Biochemist: The target is a DinB-like domain-containing protein from a candidate division Zixibacteria bacterium, possibly one domain of it.

Target sequence: MEAFMECKEFLKEMLESNHDTVKRLIDDIGEEESMRHDYEFCNHIRWQTGHLIDSARIMLKLLGKEEDIPEEWSKIFGYKSKIYDNASLYPSMSILKEKLYFFYNQMITAIDKIESEDLHKIVELGDDWKVTPLEGINFLCRHEFYHCGQITVMRRAIGREKPFG

Starting binder: NDDSEKFKILFILYQLMQIIFFFLSNFDDVEAAKELFELFEEFLENVNFGEIDDPEELEREMEKLFDKIEDIIYKR

Structure prediction before any mutation:
Amino acid sequence: MEAFMECKEFLKEMLESNHDTVKRLIDDIGEEESMRHDYEFCNHIRWQTGHLIDSARIMLKLLGKEEDIPEEWSKIFGYKSKIYDNASLYPSMSILKEKLYFFYNQMITAIDKIESEDLHKIVELGDDWKVTPLEGINFLCRHEFYHCGQITVMRRAIGREKPFG
Amino acid sequence: NDDSEKFKILFILYQLMQIIFFFLSNFDDVEAAKELFELFEEFLENVNFGEIDDPEELEREMEKLFDKIEDIIYKR
């Protein structure tokens, strides 16, 4: 029982830390800056933001919340999606930030409401992916930091200073 | 118990990703950043979802990782 309460508190702290980090990295990024693609090994920030929305949707599903995104977003932001340099093929950065921040708020509500025992019950995500919320959210939060790393590389390429000294 | 050990490993893995993010955020050389990114991507895939289920094994893998980070940064 106490272990379940620790896991729930731990996951909430992870989510809050990740959300704060992502917001610090993208809030000041404008429309043109988000399309900068200076290094082939790093996707532009517009794509990164959309990819984080797709990841956030999966985290919400693990927490018992079904949230929809436009079907075309899954194609342009999903796993193994092609990167386009044409800004007109993507939603605006403003729209993407609004959606991502909305999903972040929904996650905090969802983690507060989920039963601690349910954090240990397997959820089927499709495509043979079966995972508990505890393990799945931990993985997706780590994956989110991985993409934060890509975002910081692109921030430096467009002229921003090191974010953490 | 198994749940307690798994929880400790998950916590350590998350803290490690924060450290990896810090190294990527403070690069001075694009080729070093590219090498760090490839290293961290491989590490994330390999230590995912309980491939390391023993805290002592995790500690050994972390030491190997930091040795590789040092090589990438200080061979420049």
């Amino acid at each position: 029982m106490e272990a379940f309460m620790e896991c729930k508190e731990f996951l909430k702290e992870m989510l809050e830390s990740n959300h704060d980090t992502v917001k610090r990295l993208i809030d000041d990024i404008g429309e043109e800056e988000s399309m900068r693609h200076d290094y082939e090994f790093c996707n532009h920030i517009r794509w990164q933001t959309g990819h984080l929305i797709d990841s956030a949707r999966i985290m919400l599903k693990l927490l018992g919340k079904e949230e929809d995104i436009p079907e075309e977003w899954s194609k342009i932001f999903g796993y193994k999606s092609k990167i386009y340099d044409n800004a007109s093929l993507y939603p605006s950065m403003s729209i993407l930030k609004e959606k991502l921040y909305f999903f972040y708020n929904q996650m905090i509500t969802a983690i507060d409401k989920i039963e601690s025992e349910d954090l240990h019950k397997i959820v089927e995500l499709g495509d043979d992916w079966k995972v508990t919320p505890l393990e799945g959210i931990n993985f997706l939060c780590r994956h989110e930091f991985y993409h934060c790393g890509q975002i910081t590389v692109m921030r430096r390429a467009i002229g921003r200073e090191k974010p953490f000294g | 118990n198994d749940d307690s050990e798994k929880f400790k490993i998950l916590f350590i893995l998350y803290q490690l990703m924060q450290i990896i993010f810090f190294f990527l955020s403070n690069f001075d050389d694009v080729e070093a950043a590219k090498e760090l990114f490839e290293l961290f991507e491989e590490f994330l895939e390999n230590v995912n979802f309980g491939e390391i289920d023993d805290p002592e094994e995790l500690e050994r893998e972390m030491e190997k990782l930091f040795d590789k980070i040092e090589d990438i940064i200080y061979k420049r």

Structural biologist: All structures and effects on binding here are predictions from a model, not measured results.

Biochemist: Does Q18L/K34V improve predicted recognition of the target?

Structural biologist: No, predicted recognition worsens sharply. In the starting binder, Q18 on helix 1 touches target F145, and K34 on helix 2 lies against target F41. With both polar side chains made hydrophobic, the model cannot place the binder reliably, so there are no new contacts to interpret. The starting design remains the baseline.

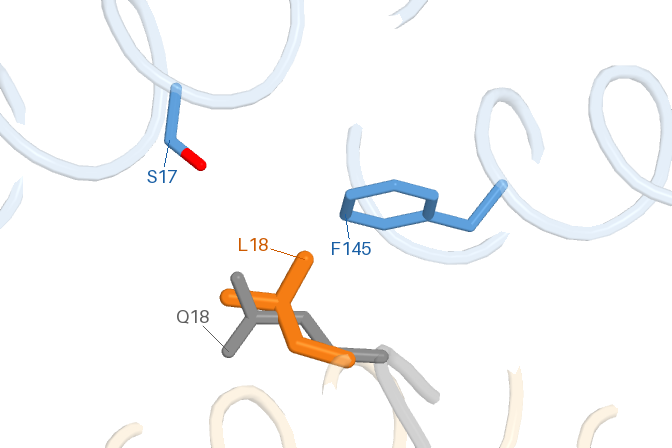
Binder edit Q18L near target S17 and F145, with the old side chain gray, the new one orange and target residues blue. Throughout, dashed lines are the polar contacts of just the one model drawn; a bond that most other predictions lack is treated as absent in the text.

Biochemist: If we swap in K34R alone, is the binder expected to hold on any differently?

Structural biologist: Not really; the predicted hold is about the same. Arginine rests against target F41 as lysine does, and both offer that ring a long, positively charged side chain. The baseline stays.

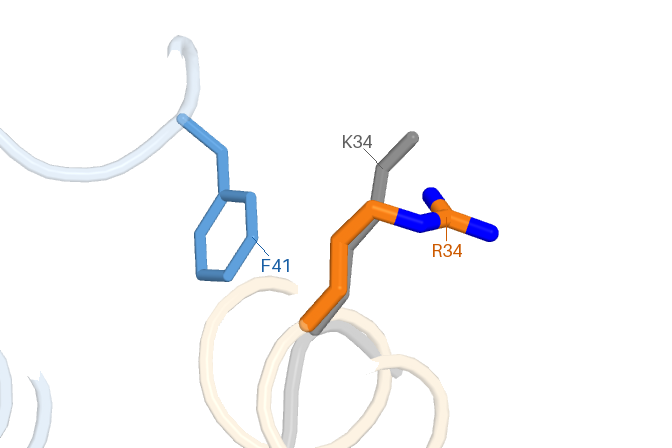
Binder edit K34R beside target F41.

Biochemist: Determine whether modelled binding rises after F11K/P55V.

Structural biologist: Yes, modelled binding rises. On binder helix 1, F11 touches target F10. Lysine preserves that contact and adds a salt bridge to target E6, a plausible source of the gain. Binder position 55 makes no lasting target contact either way, though replacing a proline could affect its own helix 3, so the credit stays shared. Both edits enter the baseline.

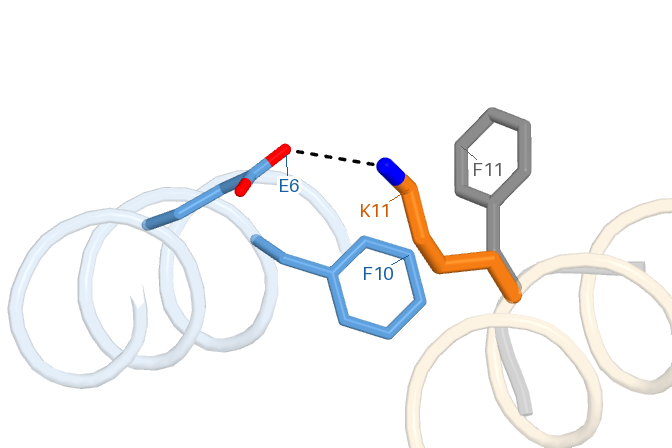
Binder edit F11K with target E6 and F10.

Biochemist: Could L10V/K11T/L13F boost the predicted affinity?

Structural biologist: No, it likely reduces binding a great deal. All three sit on binder helix 1. Threonine still touches target F10 but gives up the salt bridge to target E6. Valine retains target L134 and N138, trading E135 for F10, while phenylalanine meets target R142 as leucine does. The missing charge pair is a reasonable suspect, though it isn't isolated. We keep the baseline.

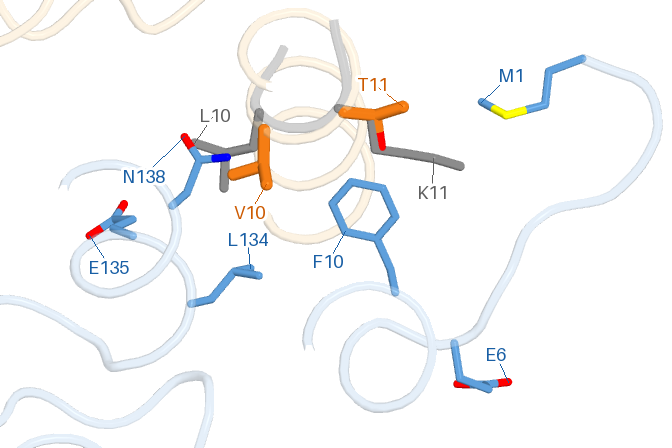
Binder edits L10V/K11T among target E6, F10, L134, E135 and N138.

Biochemist: Predicted gain, loss or no change from F27A/K34R?

Structural biologist: Essentially no change in the prediction. F27, in the loop after binder helix 1, hydrogen-bonds to target R156 through its backbone, which alanine can do equally well. Binder R34 again simply takes over the contact with target F41. Neither edit is carried forward.

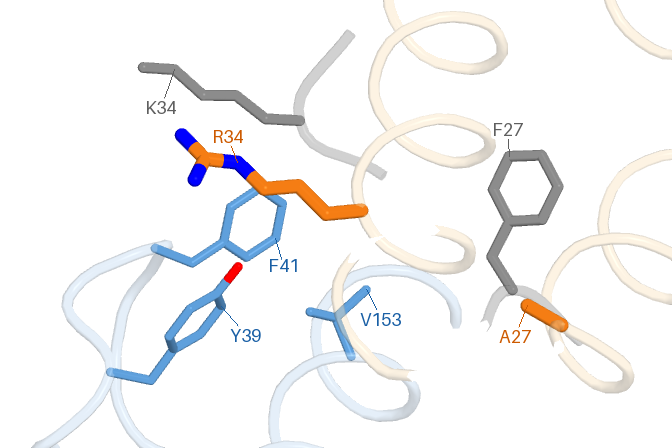
Binder edits F27A/K34R with target Y39, F41 and V153.

Biochemist: Summarise the computed binding consequence of L10W/F21N.

Structural biologist: Greatly reduced binding is predicted. Binder F21, on helix 1, fills a broad, mostly nonpolar patch formed by target T21, L25, F145, C148, G149, T152 and F164. Asparagine reaches only F145 and G149, despite adding a hydrogen bond to the F145 backbone. Tryptophan at binder position 10 keeps its neighbours but loses the backbone hydrogen bond to target N138. Emptying the patch probably costs a lot, though either edit could contribute. The baseline stands.

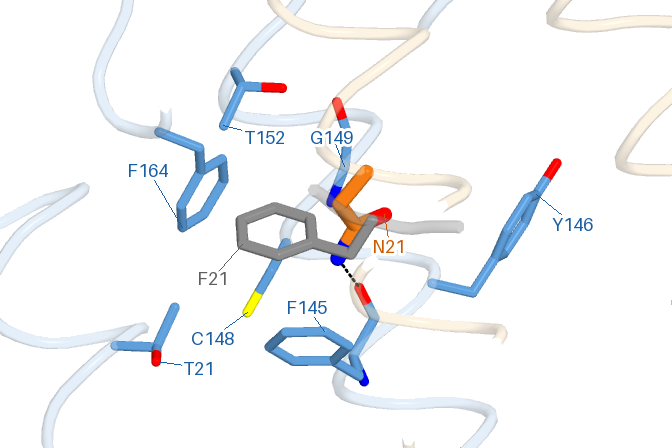
Binder edit F21N among target T21, F145, Y146, C148, G149, T152 and F164.

Biochemist: Does F21Y confer better recognition in the model?

Structural biologist: No; predicted recognition is about the same. Tyrosine covers nearly the same target patch, missing only T152. That suggests the aromatic ring does the work, and the hydroxyl is tolerated without adding anything. The baseline keeps phenylalanine.

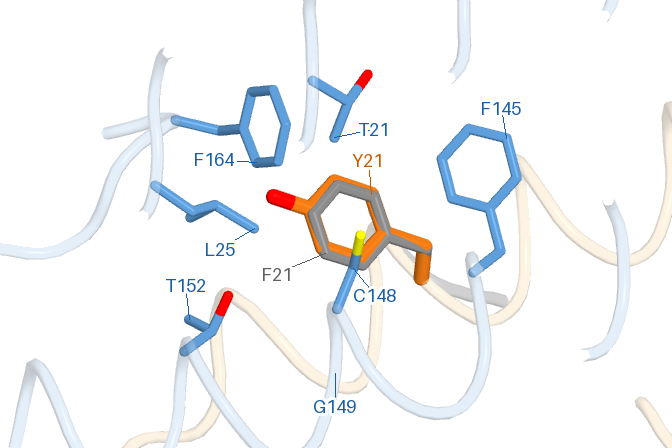
Binder edit F21Y surrounded by target T21, L25, F145, C148, G149, T152 and F164.

Biochemist: With Q18K/K34R/F37L swapped in, does the modelled hold on the target change?

Structural biologist: Yes, the mutant is predicted to hold on better. Binder K18 stays against target F145 and adds a hydrogen bond to target S17. On binder helix 2, the smaller L37 retains target F41, G149 and Q150 but releases Y146 and V153, while nearby binder F40 gains target F145, perhaps because the helix settles differently. Binder R34 still meets target F41 and was neutral alone, which points toward Q18K, F37L or the combination. All three join the baseline.

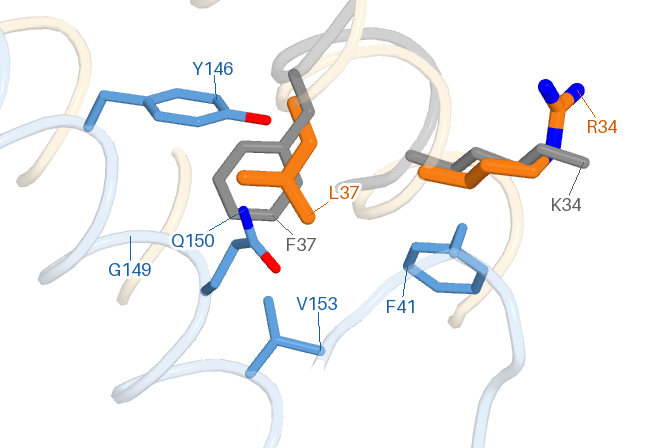
Binder edits F37L/K34R with target F41, Y146, G149, Q150 and V153.

Biochemist: Determine whether predicted binding rises after F40L/N48D.

Structural biologist: No, it stays roughly flat in the model. Leucine at position 40 on binder helix 2 keeps target Y146 but loses F145. In the following loop, binder N48 only grazes target F139, whereas aspartate sits against it and forms a salt bridge with target R142. The effects may cancel, or both may be small. The baseline is unchanged.

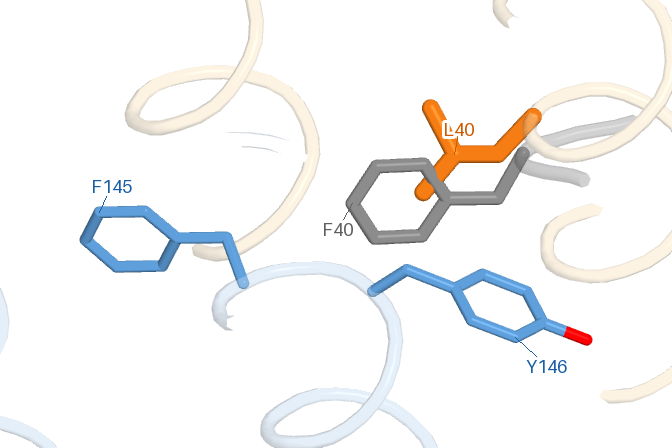
Binder edit F40L next to target F145 and Y146.

Biochemist: Could F27A by itself boost the computed affinity?

Structural biologist: No, binding likely stays level. In this baseline, the binder's ring lies against target V153 and R156. Alanine forfeits that packing but preserves the backbone hydrogen bond to R156, so the ring appears dispensable. The edit isn't adopted.

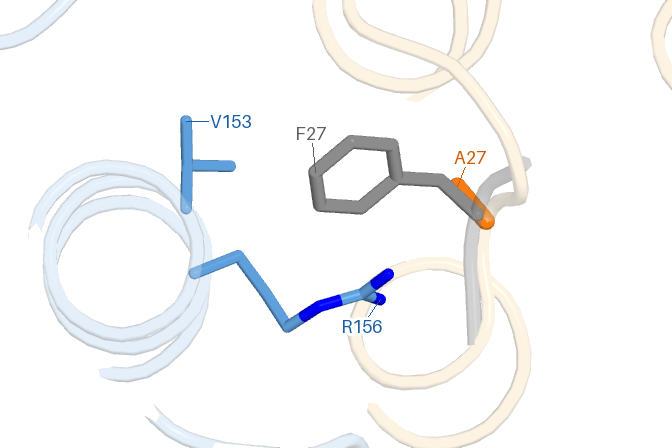
Binder edit F27A near target V153 and R156.

Biochemist: And F27W: predicted gain, loss or no change?

Structural biologist: No real change is predicted. Tryptophan reproduces phenylalanine's contacts with target V153 and R156, backbone hydrogen bond included. With small and large side chains faring alike, this loop position seems to contribute mainly its backbone. The baseline retains F27.

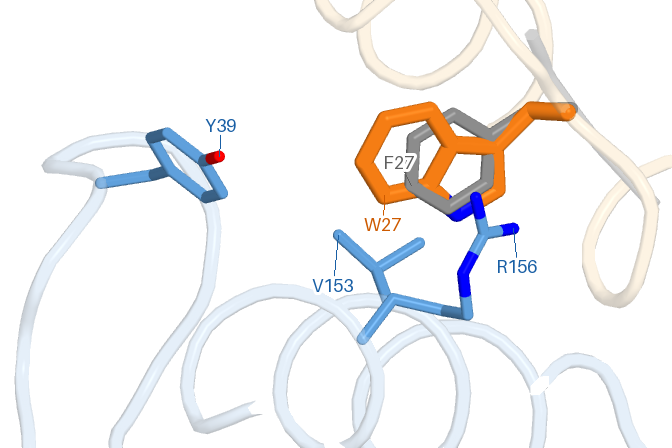
Binder edit F27W with target Y39, V153 and R156.

Biochemist: Summarise what L24F/L44K is expected to do to binding.

Structural biologist: Reduced binding is expected. On binder helix 1, phenylalanine touches target G149 and V153 just as L24 does. On helix 2, binder L44 nestles against target F139, R142 and H143, but lysine leaves them for Y146. A positive charge may be unwelcome beside that arginine, although crowding by the new ring can't be excluded. We stay with the baseline.

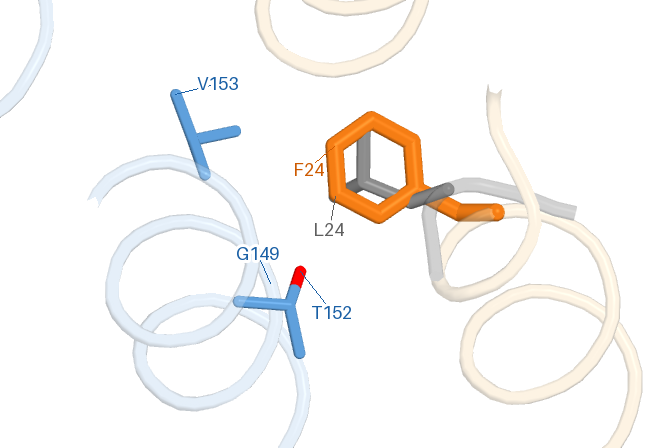
Binder edit L24F facing target G149, T152 and V153.

Biochemist: Does M17A improve the modelled recognition?

Structural biologist: Yes, predicted recognition improves. Methionine and alanine at this position on binder helix 1 both touch target R142, so the differences lie elsewhere. On binder helix 2, L37 and L44 gain target Y146, and F43 gains target R142. Removing bulk may let that helix seat more closely. Some contacts go, including the hydrogen bond from binder K18 to target S17, which therefore seems inessential. This mutant becomes the baseline.

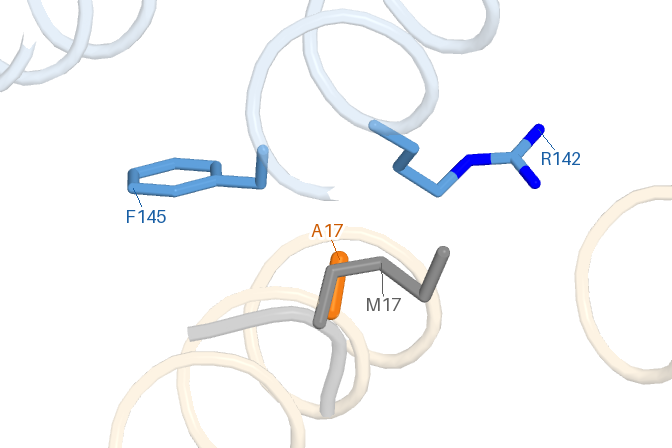
Binder edit M17A beside target R142 and F145.

Biochemist: If we swap in L24V, is the predicted hold any different?

Structural biologist: Not really; the prediction is much as before. Binder L24 now touches only target G149, and valine does too. A somewhat shorter hydrophobic side chain apparently suffices opposite that glycine. The baseline keeps leucine.

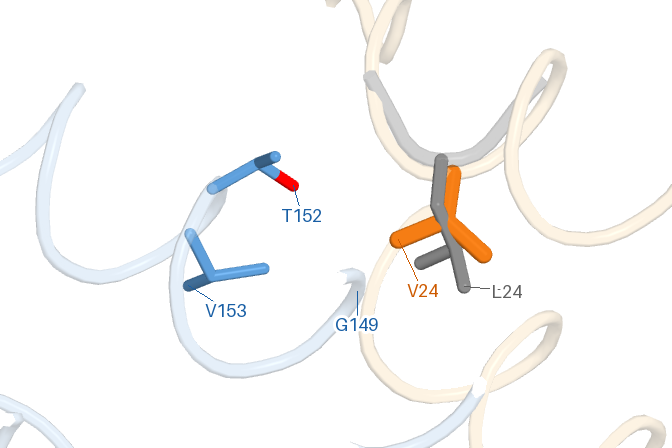
Binder edit L24V with target G149, T152 and V153.

Biochemist: Determine whether computed binding rises after D3I.

Structural biologist: No, computed binding stays about flat. D3, at the start of binder helix 1, has no persistent partner on the target. Isoleucine reaches target F4, but this hydrophobic contact lies at the fringe and seems to add little. The edit is left out.

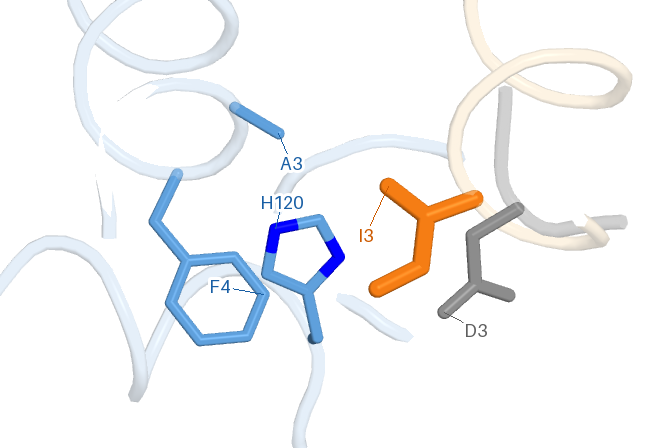
Binder edit D3I near target A3, F4 and H120.

Biochemist: Could V30P/F40L/E41K boost the expected affinity?

Structural biologist: No, it likely reduces binding. All three lie on binder helix 2. V30 touches target Y39 and F41, whereas proline keeps only Y39 and may disturb the adjacent loop, where binder F27 loses its packing with target V153 and R156. Binder L40 retains target F145 and Y146, and K41 leans on Y146, which glutamate only skims. F40L also appeared in a neutral mutant, so I suspect the proline or the charge reversal more. The baseline holds.

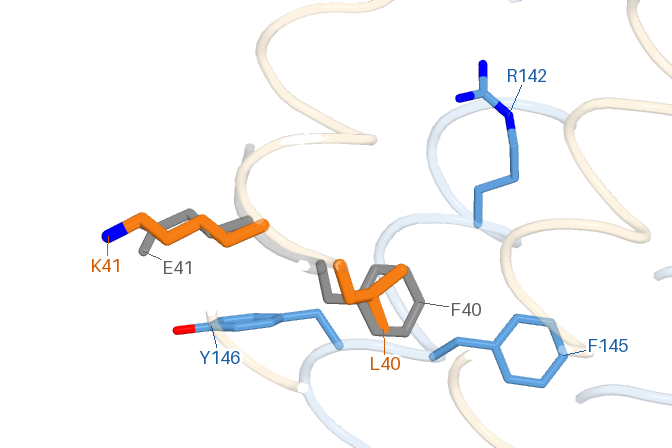
Binder edits F40L/E41K with target R142, F145 and Y146.

Biochemist: Gain, loss or no change in the prediction for L24A/E41K/F49N?

Structural biologist: A predicted loss. Alanine at binder position 24 no longer touches target G149, though its backbone hydrogen-bonds to target R156. In the loop after binder helix 2, F49 rests on target E135, and asparagine finds no stable partner. Binder K41 again lies against target Y146. Lost packing could explain the drop, but so could E41K, now present in two weaker mutants and never tested alone. None is carried forward.

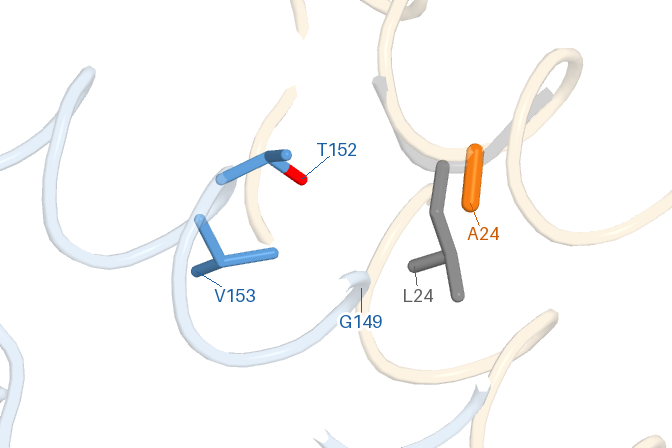
Binder edit L24A opposite target G149, T152 and V153.

Biochemist: Which design comes out best overall?

Structural biologist: The baseline carrying F11K/M17A/Q18K/K34R/F37L/P55V. It is predicted to bind far better than the starting design, and its interface is modelled with confidence.

Final binder: NDDSEKFKILKILYQLAKIIFFFLSNFDDVEAARELLELFEEFLENVNFGEIDDVEELEREMEKLFDKIEDIIYKR

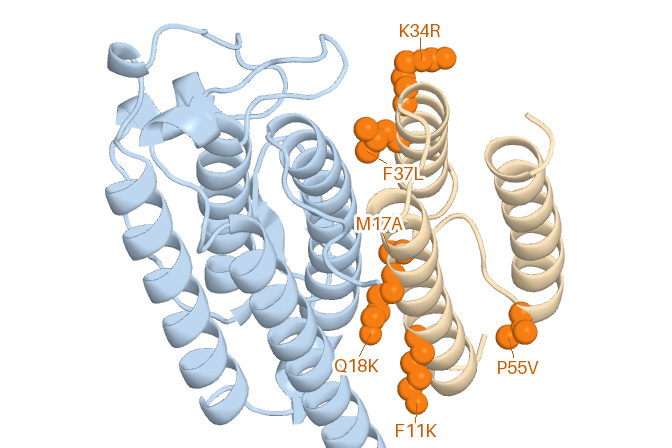
The final complex, with the target pale blue, the binder pale orange and side chains that differ from the start as orange spheres.

Biochemist: So what does this target want from a binder?

Structural biologist: The predictions favor two helices laid against the target stretch from L134 to R156. On binder helix 1, they favor an aromatic ring at 21 for the patch around target F145 and F164, a small residue at 17 by target R142, and leucine or valine at 24 opposite target G149. Lysine at 11, pairing with target E6, and lysine at 18, beside target F145, each belong to an improved mutant. Binder Y14, never varied, hydrogen-bonds to target N18 and the M14 backbone, while binder L10 lies against target L134 and N138.

On binder helix 2, the predictions favor hydrophobic residues at 30, 37, 40 and 44, covering target F41, Y146 and their neighbours, with lysine or arginine at 34. In the connecting loop, position 27 accepts small or large side chains while its backbone bonds to target R156, and binder D28 pairs with target K162.

The changes to avoid all come from combined edits, so they are cautions: a small polar residue at binder position 21, removing the charge at 11, lysine at 41 or 44, proline at 30, trimming 24 and 49 together, and making both 18 and 34 hydrophobic. An extra contact or a larger side chain does not by itself bring better predicted binding.